Mutating a nanobody against a bacterial transposase domain

The target was a bacterial transposase InsH N-terminal domain-containing protein.

Target sequence: MRQTINPQMQLGEVDISAITFNPKSRDDIPRLLRGLQHIWITPDLRHRVFQVLENIIPASRHNGRPGMDLWNILVFGTLRLVTNCDYDRLQELANEHGTLRKMLGHGPYCTHTYHIQTLQDNISLFTPEILDQINQVTVDAGHQLVKKKMSRYMAVPIRS

Starting nanobody, numbered sequentially along its chain like the target: EVQLVESGGGLVQPGGSLRLSCAASGFTISNYSMAWFRQAPGKEREFVAESANAERIGYGASVVGRFTMSRDDSKNTVYLQMNSLRAEDTAVYYCAAFSLRRPSGYADYWGQGTLVTVSS

Predicted complex (target, then binder):
């Protein structure tokens, strides 16, 4: 018996597990996004990573304005630290980079844009020490999100 | 009103088995990744199992090979078959629902929990 594939998957919704990447790309962004996708699609790993984030990053939803979701903080925070980009560049990527927008859950008709202050306020919570803890969780599971310990990787200043 | 109601907990001897159920109401589980978590006194909540759909089921390292998760979308219910139970499996077991369509890191719904005690 064959199940009918739902032909009415809603436009504008993103299945993160279905995002494709150029397998031959050596650029940091596609490689990093593929590693983040692996976390998303691996339930034990995903929940261990989110437990680390929940324990360290305050629930910002209650401060009178909805805060950024933990997944988005993880994606942006990891991207910023690994690529050593400033917040102007992060904003440009967040608003213009197609595959990153898919990883953030934005479908092709989503008009959401990120303002630099929102990125600064939420993503500054994601420290090199937090990334090292997350990378340790992924290494313990047999996968490496980041090649080096980030607290020493960031010995070159992150435009702070 | 949305509810997740766990049942099937109880006292069992080491090596024994229990089957937990989680019945959902107020929403259809077919649009959700359904998960089991557990929490023992004084410990952090621990991932047990998750079923994103009938074909994608993942287990925590501490239970793989002993626990089996299943779902019956027609009954809007998920199950956790727990075999070869050990004292360290003693915990309150929670059912949770995660949106497949909005990545956030949080469950949309949690159940109240059912207590499993493994003791000789």
């Amino acid at each position: 018996m064959r199940q009918t594939i739902n032909p009415q998957m809603q436009l504008g919704e993103v299945d993160i597990s279905a995002i494709t990447f150029n397998p031959k790309s050596r650029d940091d962004i596609p490689r990093l996004l593929r590693g983040l996708q692996h976390i998303w699609i691996t339930p034990d790993l995903r929940h261990r990573v989110f437990q680390v984030l929940e324990n360290i990053i305050p629930a910002s939803r209650h401060n009178g304005r909805p805060g950024m979701d933990l997944w988005n903080i993880l994606v942006f925070g990891t991207l910023r630290l690994v690529t050593n980009c400033d917040y102007d560049r992060l904003q440009e990527l967040a608003n213009e980079h197609g595959t990153l927008r898919k990883m953030l859950g934005h479908g092709p008709y989503c008009t959401h844009t990120y303002h630099i202050q929102t990125l600064q306020d939420n993503i500054s919570l994601f420290t090199p020490e937090i990334l090292d803890q997350i990378n340790q969780v992924t290494v313990d599971a047999g996968h490496q999100l980041v090649k080096k310990k980030m607290s020493r990787y960031m010995a070159v200043p992150i435009r702070s | 009103e949305v509810q997740l109601v766990e049942s099937g907990g109880g006292l069992v001897q080491p090596g024994g088995s229990l089957r937990l159920s989680c019945a959902a109401s107020g929403f259809t589980i077919s649009n959700y990744s359904m998960a089991w978590f557990r929490q023992a006194p004084g410990k952090e909540r621990e991932f047990v199992a998750e079923s994103a759909n009938a074909e994608r089921i993942g287990y925590g390292a501490s239970v793989v090979g002993r626990f089996t998760m299943s779902r019956d979308d027609s009954k809007n219910t998920v199950y956790l078959q727990m075999n070869s139970l050990r004292a360290e499996d003693t915990a309150v077991y929670y059912c949770a629902a995660f949106s497949l369509r909005r990545p956030s890191g949080y469950a949309d719904y949690w159940g109240q929990g059912t207590l499993v005690t493994v003791s000789s």

Every structure and binding outcome here came from prediction, and nothing was measured.

The first mutant, Glu50Val in the binder's CDR2, was predicted to be a large step back from the starting design. Glu50 had formed a salt bridge with the target's Arg46, hydrogen-bonded to His47 and rested against Pro43. Valine can make neither polar interaction, which probably explains why the mutant could not be placed reliably on the target. The starting sequence remained the working design.

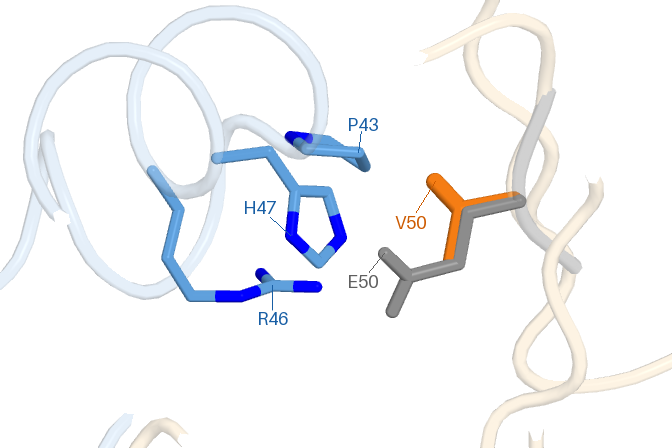
Glu50Val laid onto the starting pose beside target Pro43, Arg46 and His47, with the old side chain gray, the new one orange and target residues blue. Dashes in these pictures mark polar contacts in a single prediction; only those that persist from model to model count as bonds in the text.

Together, Tyr59Phe in CDR2 and Phe98Leu and Tyr106Glu in CDR3 seemed to disfavor the modelled complex. Position 59 only grazed the target's Asp44 either way. Leu98 merely brushed target Arg46 and His47, whereas the phenylalanine had packed against the histidine. Glu106 still lay on target Leu70, but the binder's Ser104 lost its backbone hydrogen bonds to Leu70 and Trp71. No single mutation could be blamed, and none was kept.

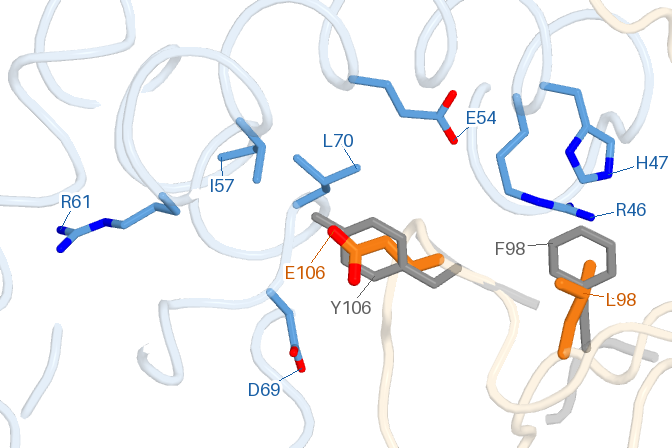
Tyr106Glu and Phe98Leu, with target residues including Arg46, His47, Glu54 and Leu70.

Glu50Gln was predicted to lower affinity sharply and was dropped. It too yielded no dependable pose. Glutamine has nearly the shape of glutamate and can still hydrogen-bond, but it is neutral. That pointed to the negative charge facing the target's Arg46 as the important feature.

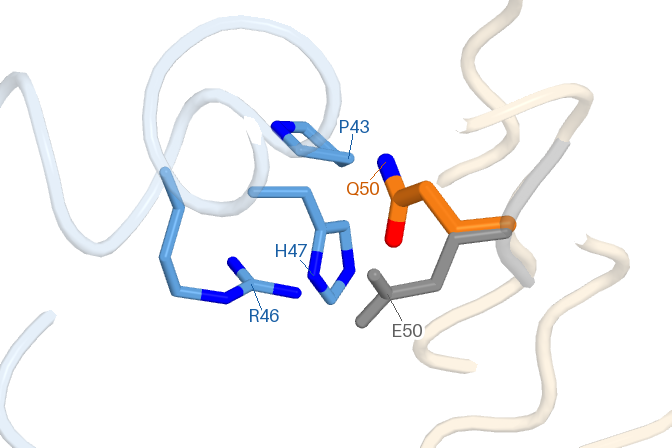
Glu50Gln laid onto the starting pose, near target Pro43, Arg46 and His47.

The CDR3 mutant Gly105Leu was expected to bind about as well as the working design. The glycine had only skimmed the target's Phe50, Glu54 and Trp71, while leucine settled against Arg46, Phe50, Leu70 and Trp71. Next door, the binder's Ser104 traded its packing on target Asp69 for a hydrogen bond and lost its backbone bonds to Leu70 and Trp71. The new packing may simply have offset the lost backbone pairing. Glycine stayed.

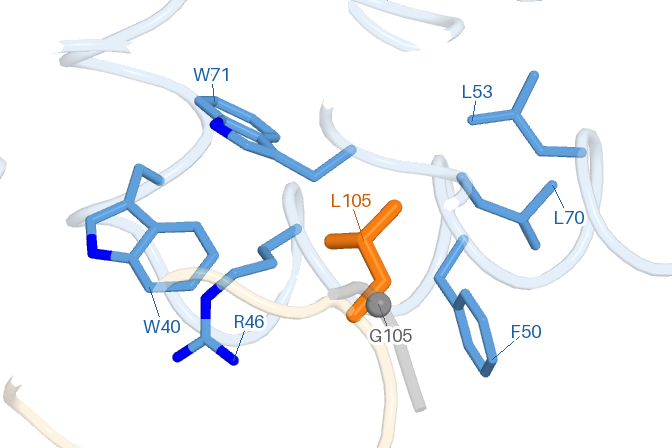
Gly105Leu among target residues including Arg46, Phe50, Leu70 and Trp71.

Modelling suggested that the binder lost affinity with Pro103Met, Ser104Asp and Tyr106Trp, all in CDR3. The pose moved. Pro103 had nestled against the target's Ile16, Trp40, Trp71 and Gly105. Methionine kept only Trp71 and Gly105, though it added a backbone bond to Trp71. Trp106 reached beyond target Leu70 to Glu54 and Arg61. Asp104 lay against Arg61 and Asp69 of the target, without the serine's backbone bonds. Repulsion between the aspartates was a plausible cost, but it was not tested alone, and the set was discarded.

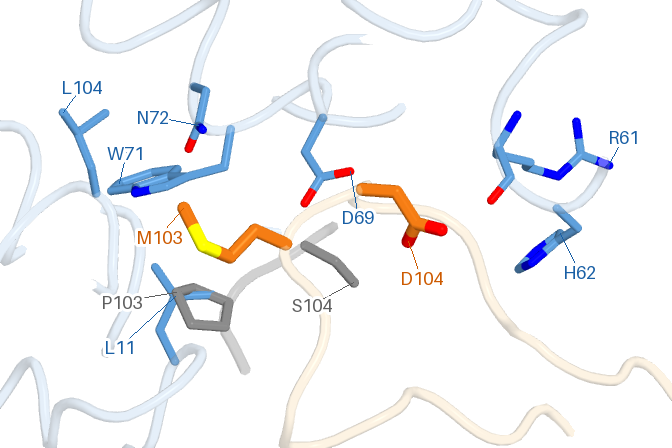
Pro103Met and Ser104Asp, with target residues including Arg61, Asp69 and Trp71.

Gly105Arg was a probable major impairment and was left behind. No trustworthy pose emerged, so there were no new contacts to read. A long, charged side chain may have been a poor match for the largely hydrophobic spot that had accepted leucine.

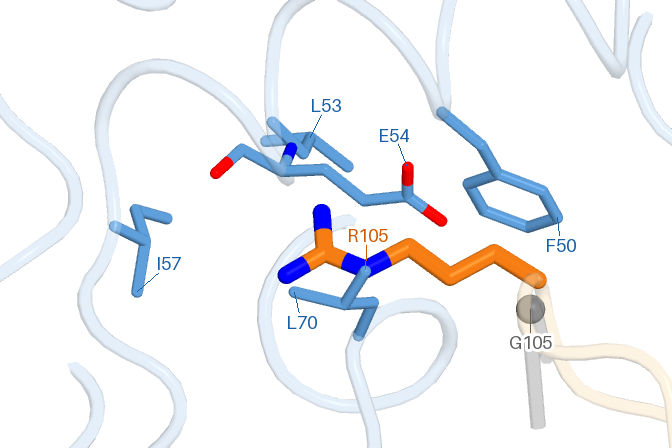
Gly105Arg laid onto the starting pose, near target Phe50, Leu53, Glu54 and Leu70.

Phe98Tyr in CDR3 was a predicted improvement on the working design. Both rings packed against the target's His47, and the mutation added only a hydroxyl group. As the pose adjusted, the binder's Arg56 gained a hydrogen bond to target Ser17, and its Arg45 lost a backbone bond to Gln51. These contacts did not clearly explain the gain. The Tyr98 mutant became the working design.

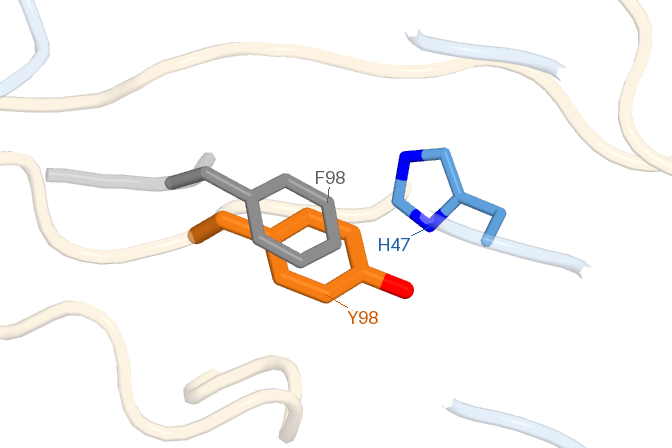
Phe98Tyr beside the target's His47.

On that background, Tyr106Arg seemed to favor complex formation in the model. The tyrosine had leaned on the target's Ala59 and Leu70. Arginine kept those contacts, added Glu54 and hydrogen-bonded to the backbone of Ile57 and Pro58. It probably suited the site because its long stem can pack while its charged tip donates bonds to backbone carbonyls near an acidic residue. The pose shifted, taking binder Glu50 off target Pro43 and breaking the bond from binder Arg56 to Ser17. Arg106 was carried forward.

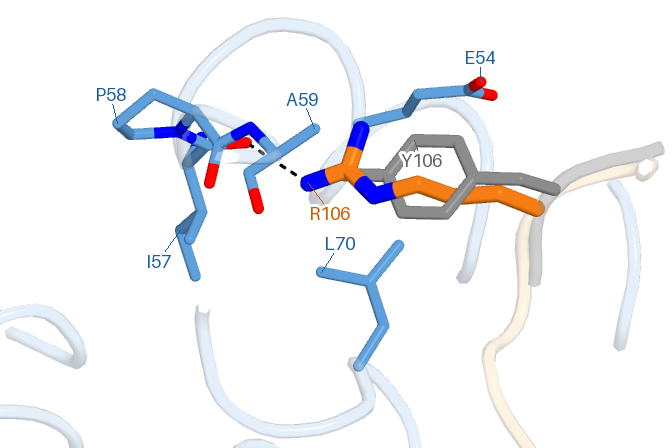
Tyr106Arg with target Glu54, Ile57, Pro58, Ala59 and Leu70.

Glu50Gln, tried again in this new setting, was predicted to cut affinity steeply. The glutamate had still been paired with the target's Arg46 and His47, and without it no convincing complex formed. The gains in CDR3 apparently could not replace the salt bridge, so Glu50 stayed.

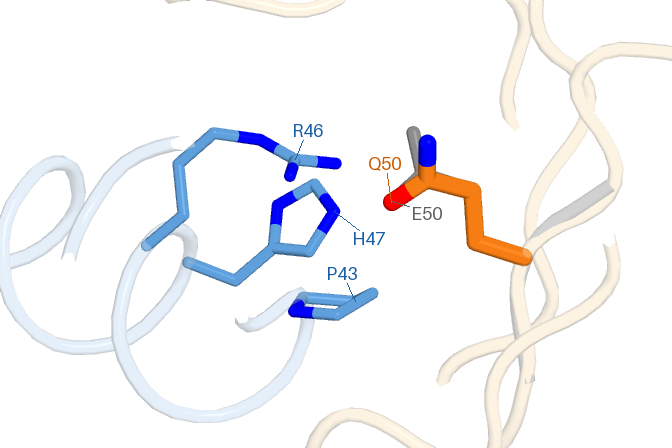
Glu50Gln laid onto the working design's pose, near target Pro43, Arg46 and His47.

All told, Gly105Phe was expected to bind more weakly. Where glycine had just brushed the target's Phe50 and Leu70, the ring pressed against those residues and Arg46, Leu53, Trp71 and Leu74. The binder moved and picked up contacts with target Pro43, Glu13 and Leu104. However, its framework Arg45 lost a salt bridge to target Glu54, and its Arg106 let go of the Ile57 and Pro58 backbone. The extra packing apparently did not repay those losses, and the mutation was dropped.

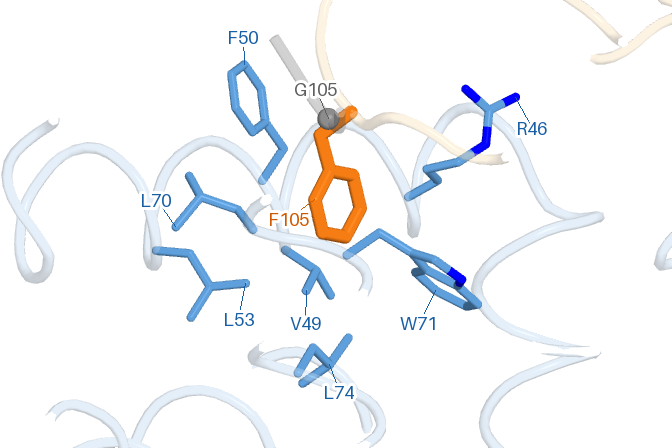
Gly105Phe among target residues including Phe50, Leu53, Leu70, Trp71 and Leu74.

With Pro103Ile, modelling indicated that the binder lost affinity. Isoleucine packed on the target's Trp40 and Trp71 as proline had, but lacked the backbone bond to Trp71 that proline made in the working design. The neighboring binder residue Arg102 also lost a salt bridge to target Asp69. A side chain that branches so near the backbone may have disturbed the loop. Proline was retained.

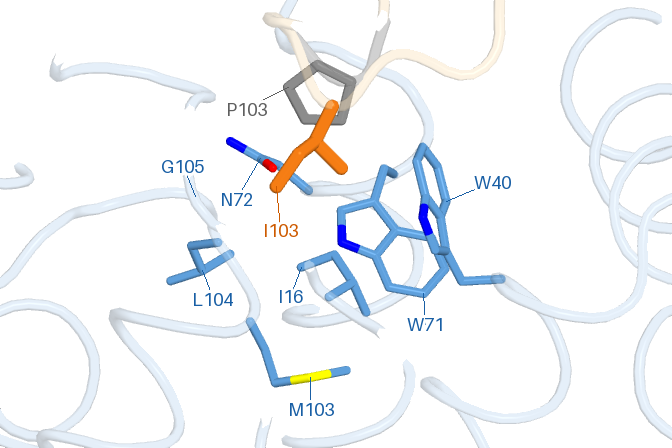
Pro103Ile, with target residues including Ile16, Trp40 and Trp71.

Gly105Asn was a probable large setback and was not adopted. Asparagine lay against the target's Phe50 and Leu70 and hydrogen-bonded to Glu54. As with phenylalanine, the pose moved, the salt bridge from binder Arg45 broke, and binder Arg106 lost its hold on the target's backbone. Asparagine seemed to pay a similar price with much less hydrophobic packing in return.

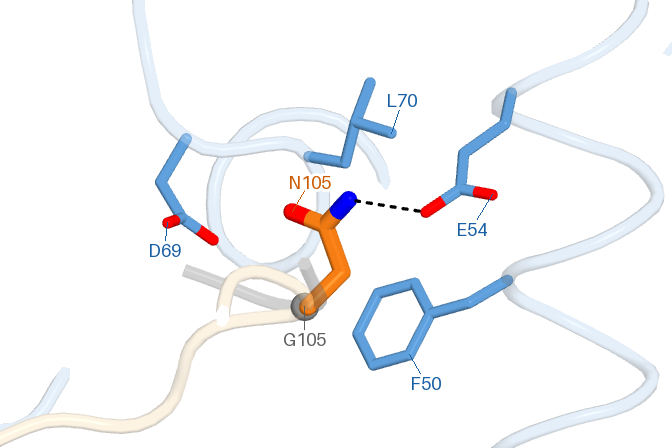
Gly105Asn with target Phe50, Glu54, Asp69 and Leu70.

The combination of Ser33Ile in CDR1, Tyr59Arg in CDR2 and Pro103Leu in CDR3 was a large predicted regression. Positions 33 and 59 made no lasting contact with the target before or after. In a shifted pose, Leu103 touched target Trp40 but had neither proline's packing on Trp71 nor its backbone bond there. The damage could not be assigned to one mutation, and the working design stood.

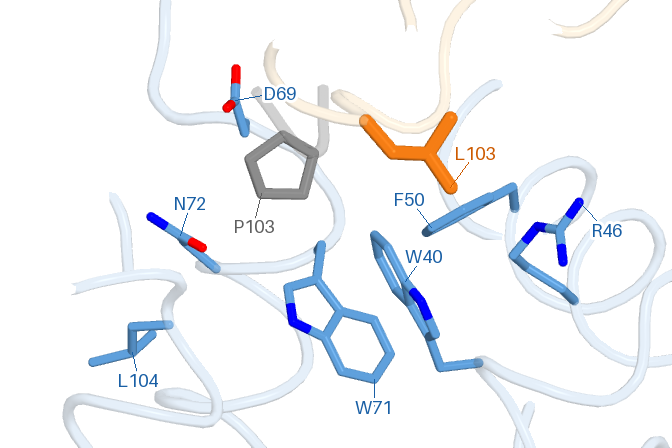
Pro103Leu, with target residues including Trp40, Asp69 and Trp71.

Arg56His in CDR2, with Arg101Asp and Gly105Phe in CDR3, seemed to strongly disfavor the modelled complex. His56 reached the target's Asn6, where arginine had had no stable partner, while Asp101 gave up a faint contact with Gln10. Phe105 packed on target Trp40, Phe50, Asp69, Leu70 and Trp71. The binder moved, bringing its Glu50 against target Gln8, but its Pro103 came off the tryptophans and its Arg102 lost the salt bridge to Asp69. Phe105 had been unfavorable alone, though the other mutations may have contributed. None was kept.

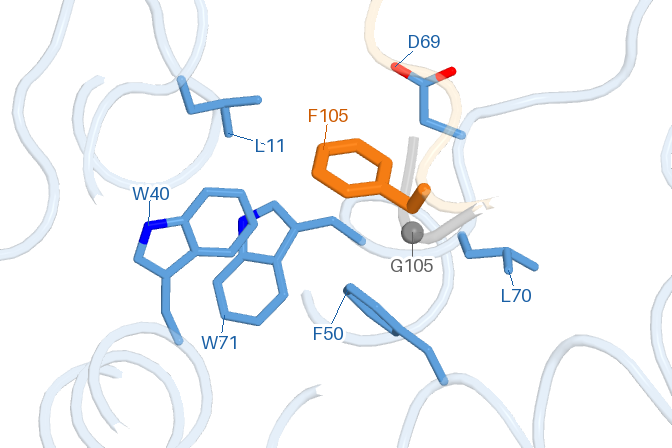
Gly105Phe, with target residues including Trp40, Phe50, Leu70 and Trp71.

Gly105Pro was predicted to lower affinity greatly and was set aside. The mutant had no reliable pose. Glycine allows the widest range of backbone shapes and proline the narrowest, so the loop may have been unable to lie along the target's Leu70 and Trp71.

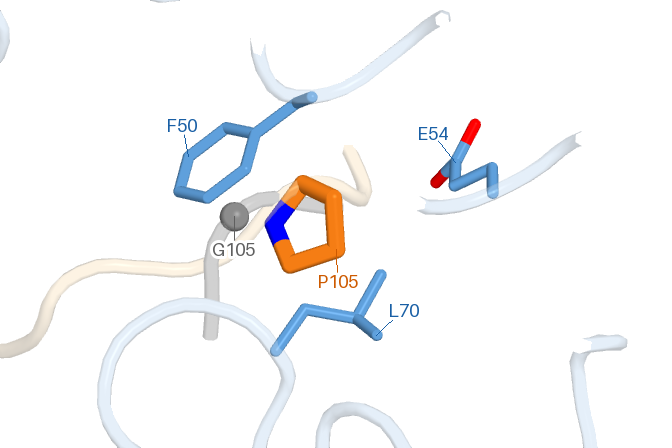
Gly105Pro laid onto the working design's pose, near target Phe50, Glu54 and Leu70.

The mutant carrying Gly58Ala and Tyr59Arg in CDR2 and Pro103Leu in CDR3 was expected to bind more strongly. Gly58 had only grazed the target's Pro43, whereas alanine packed against Pro43 and Ile5. Arg59 made a backbone hydrogen bond to target Gln3, where tyrosine had had no steady partner. Leu103 lost proline's backbone bond but sat against target Ile16, Trp40 and Trp71. Tyr59Arg and Pro103Leu had fared badly alongside Ser33Ile, so Ala58 may have helped, Ile33 may have hurt, or both. All three mutations were kept.

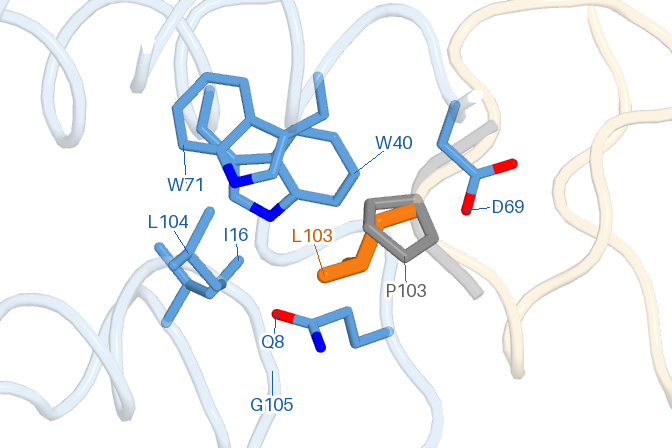
Pro103Leu, with target residues including Ile16, Trp40 and Trp71.

That mutant was the best overall, carrying Gly58Ala, Tyr59Arg, Phe98Tyr, Pro103Leu and Tyr106Arg. It was predicted to bind far better than the starting design, with a confidently modelled interface.

Final sequence: EVQLVESGGGLVQPGGSLRLSCAASGFTISNYSMAWFRQAPGKEREFVAESANAERIARGASVVGRFTMSRDDSKNTVYLQMNSLRAEDTAVYYCAAYSLRRLSGRADYWGQGTLVTVSS

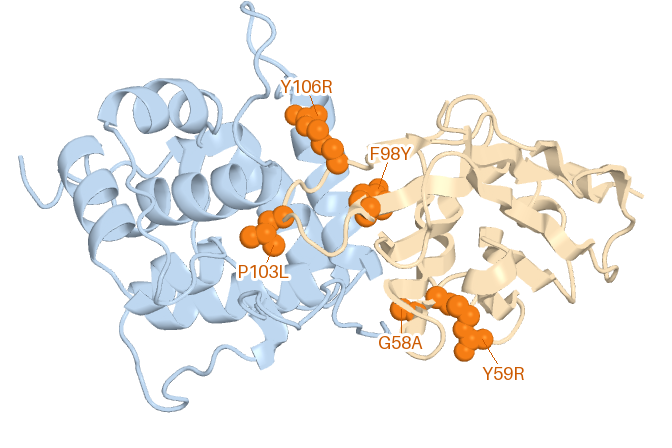
The final complex, with the target pale blue, the binder pale orange and the side chains that differ from the start as orange spheres.

The predictions favored, above all, a negative charge at binder position 50, with glutamate facing the target's Arg46 and His47. Around it they favored aromatic packing on His47, supplied by the binder's framework Phe37 and Phe47 and by Tyr98, which also hydrogen-bonded to the histidine in the final model. The target's Glu54 suited arginines: binder Arg45 formed the salt bridge, while Arg106 packed alongside and bonded to the nearby backbone.

In CDR3, the models preferred a hydrophobic residue at 103 against target Trp40 and Trp71, either proline or, together with Ala58 and Arg59, leucine. Ser104 kept a backbone bond to target Leu70, and glycine at 105 was never bettered, although leucine matched it early on. The final binder also held the target's N-terminal stretch through Arg56, Ala58, Arg59 and Leu100.

The predictions argued against neutralizing Glu50, against isoleucine at 103, and against arginine, asparagine, phenylalanine or proline at 105. An acid at 104, beside the target's Asp69, was suspect but never isolated. Extra packing was generally not favored when it displaced the salt bridges and backbone bonds already in place.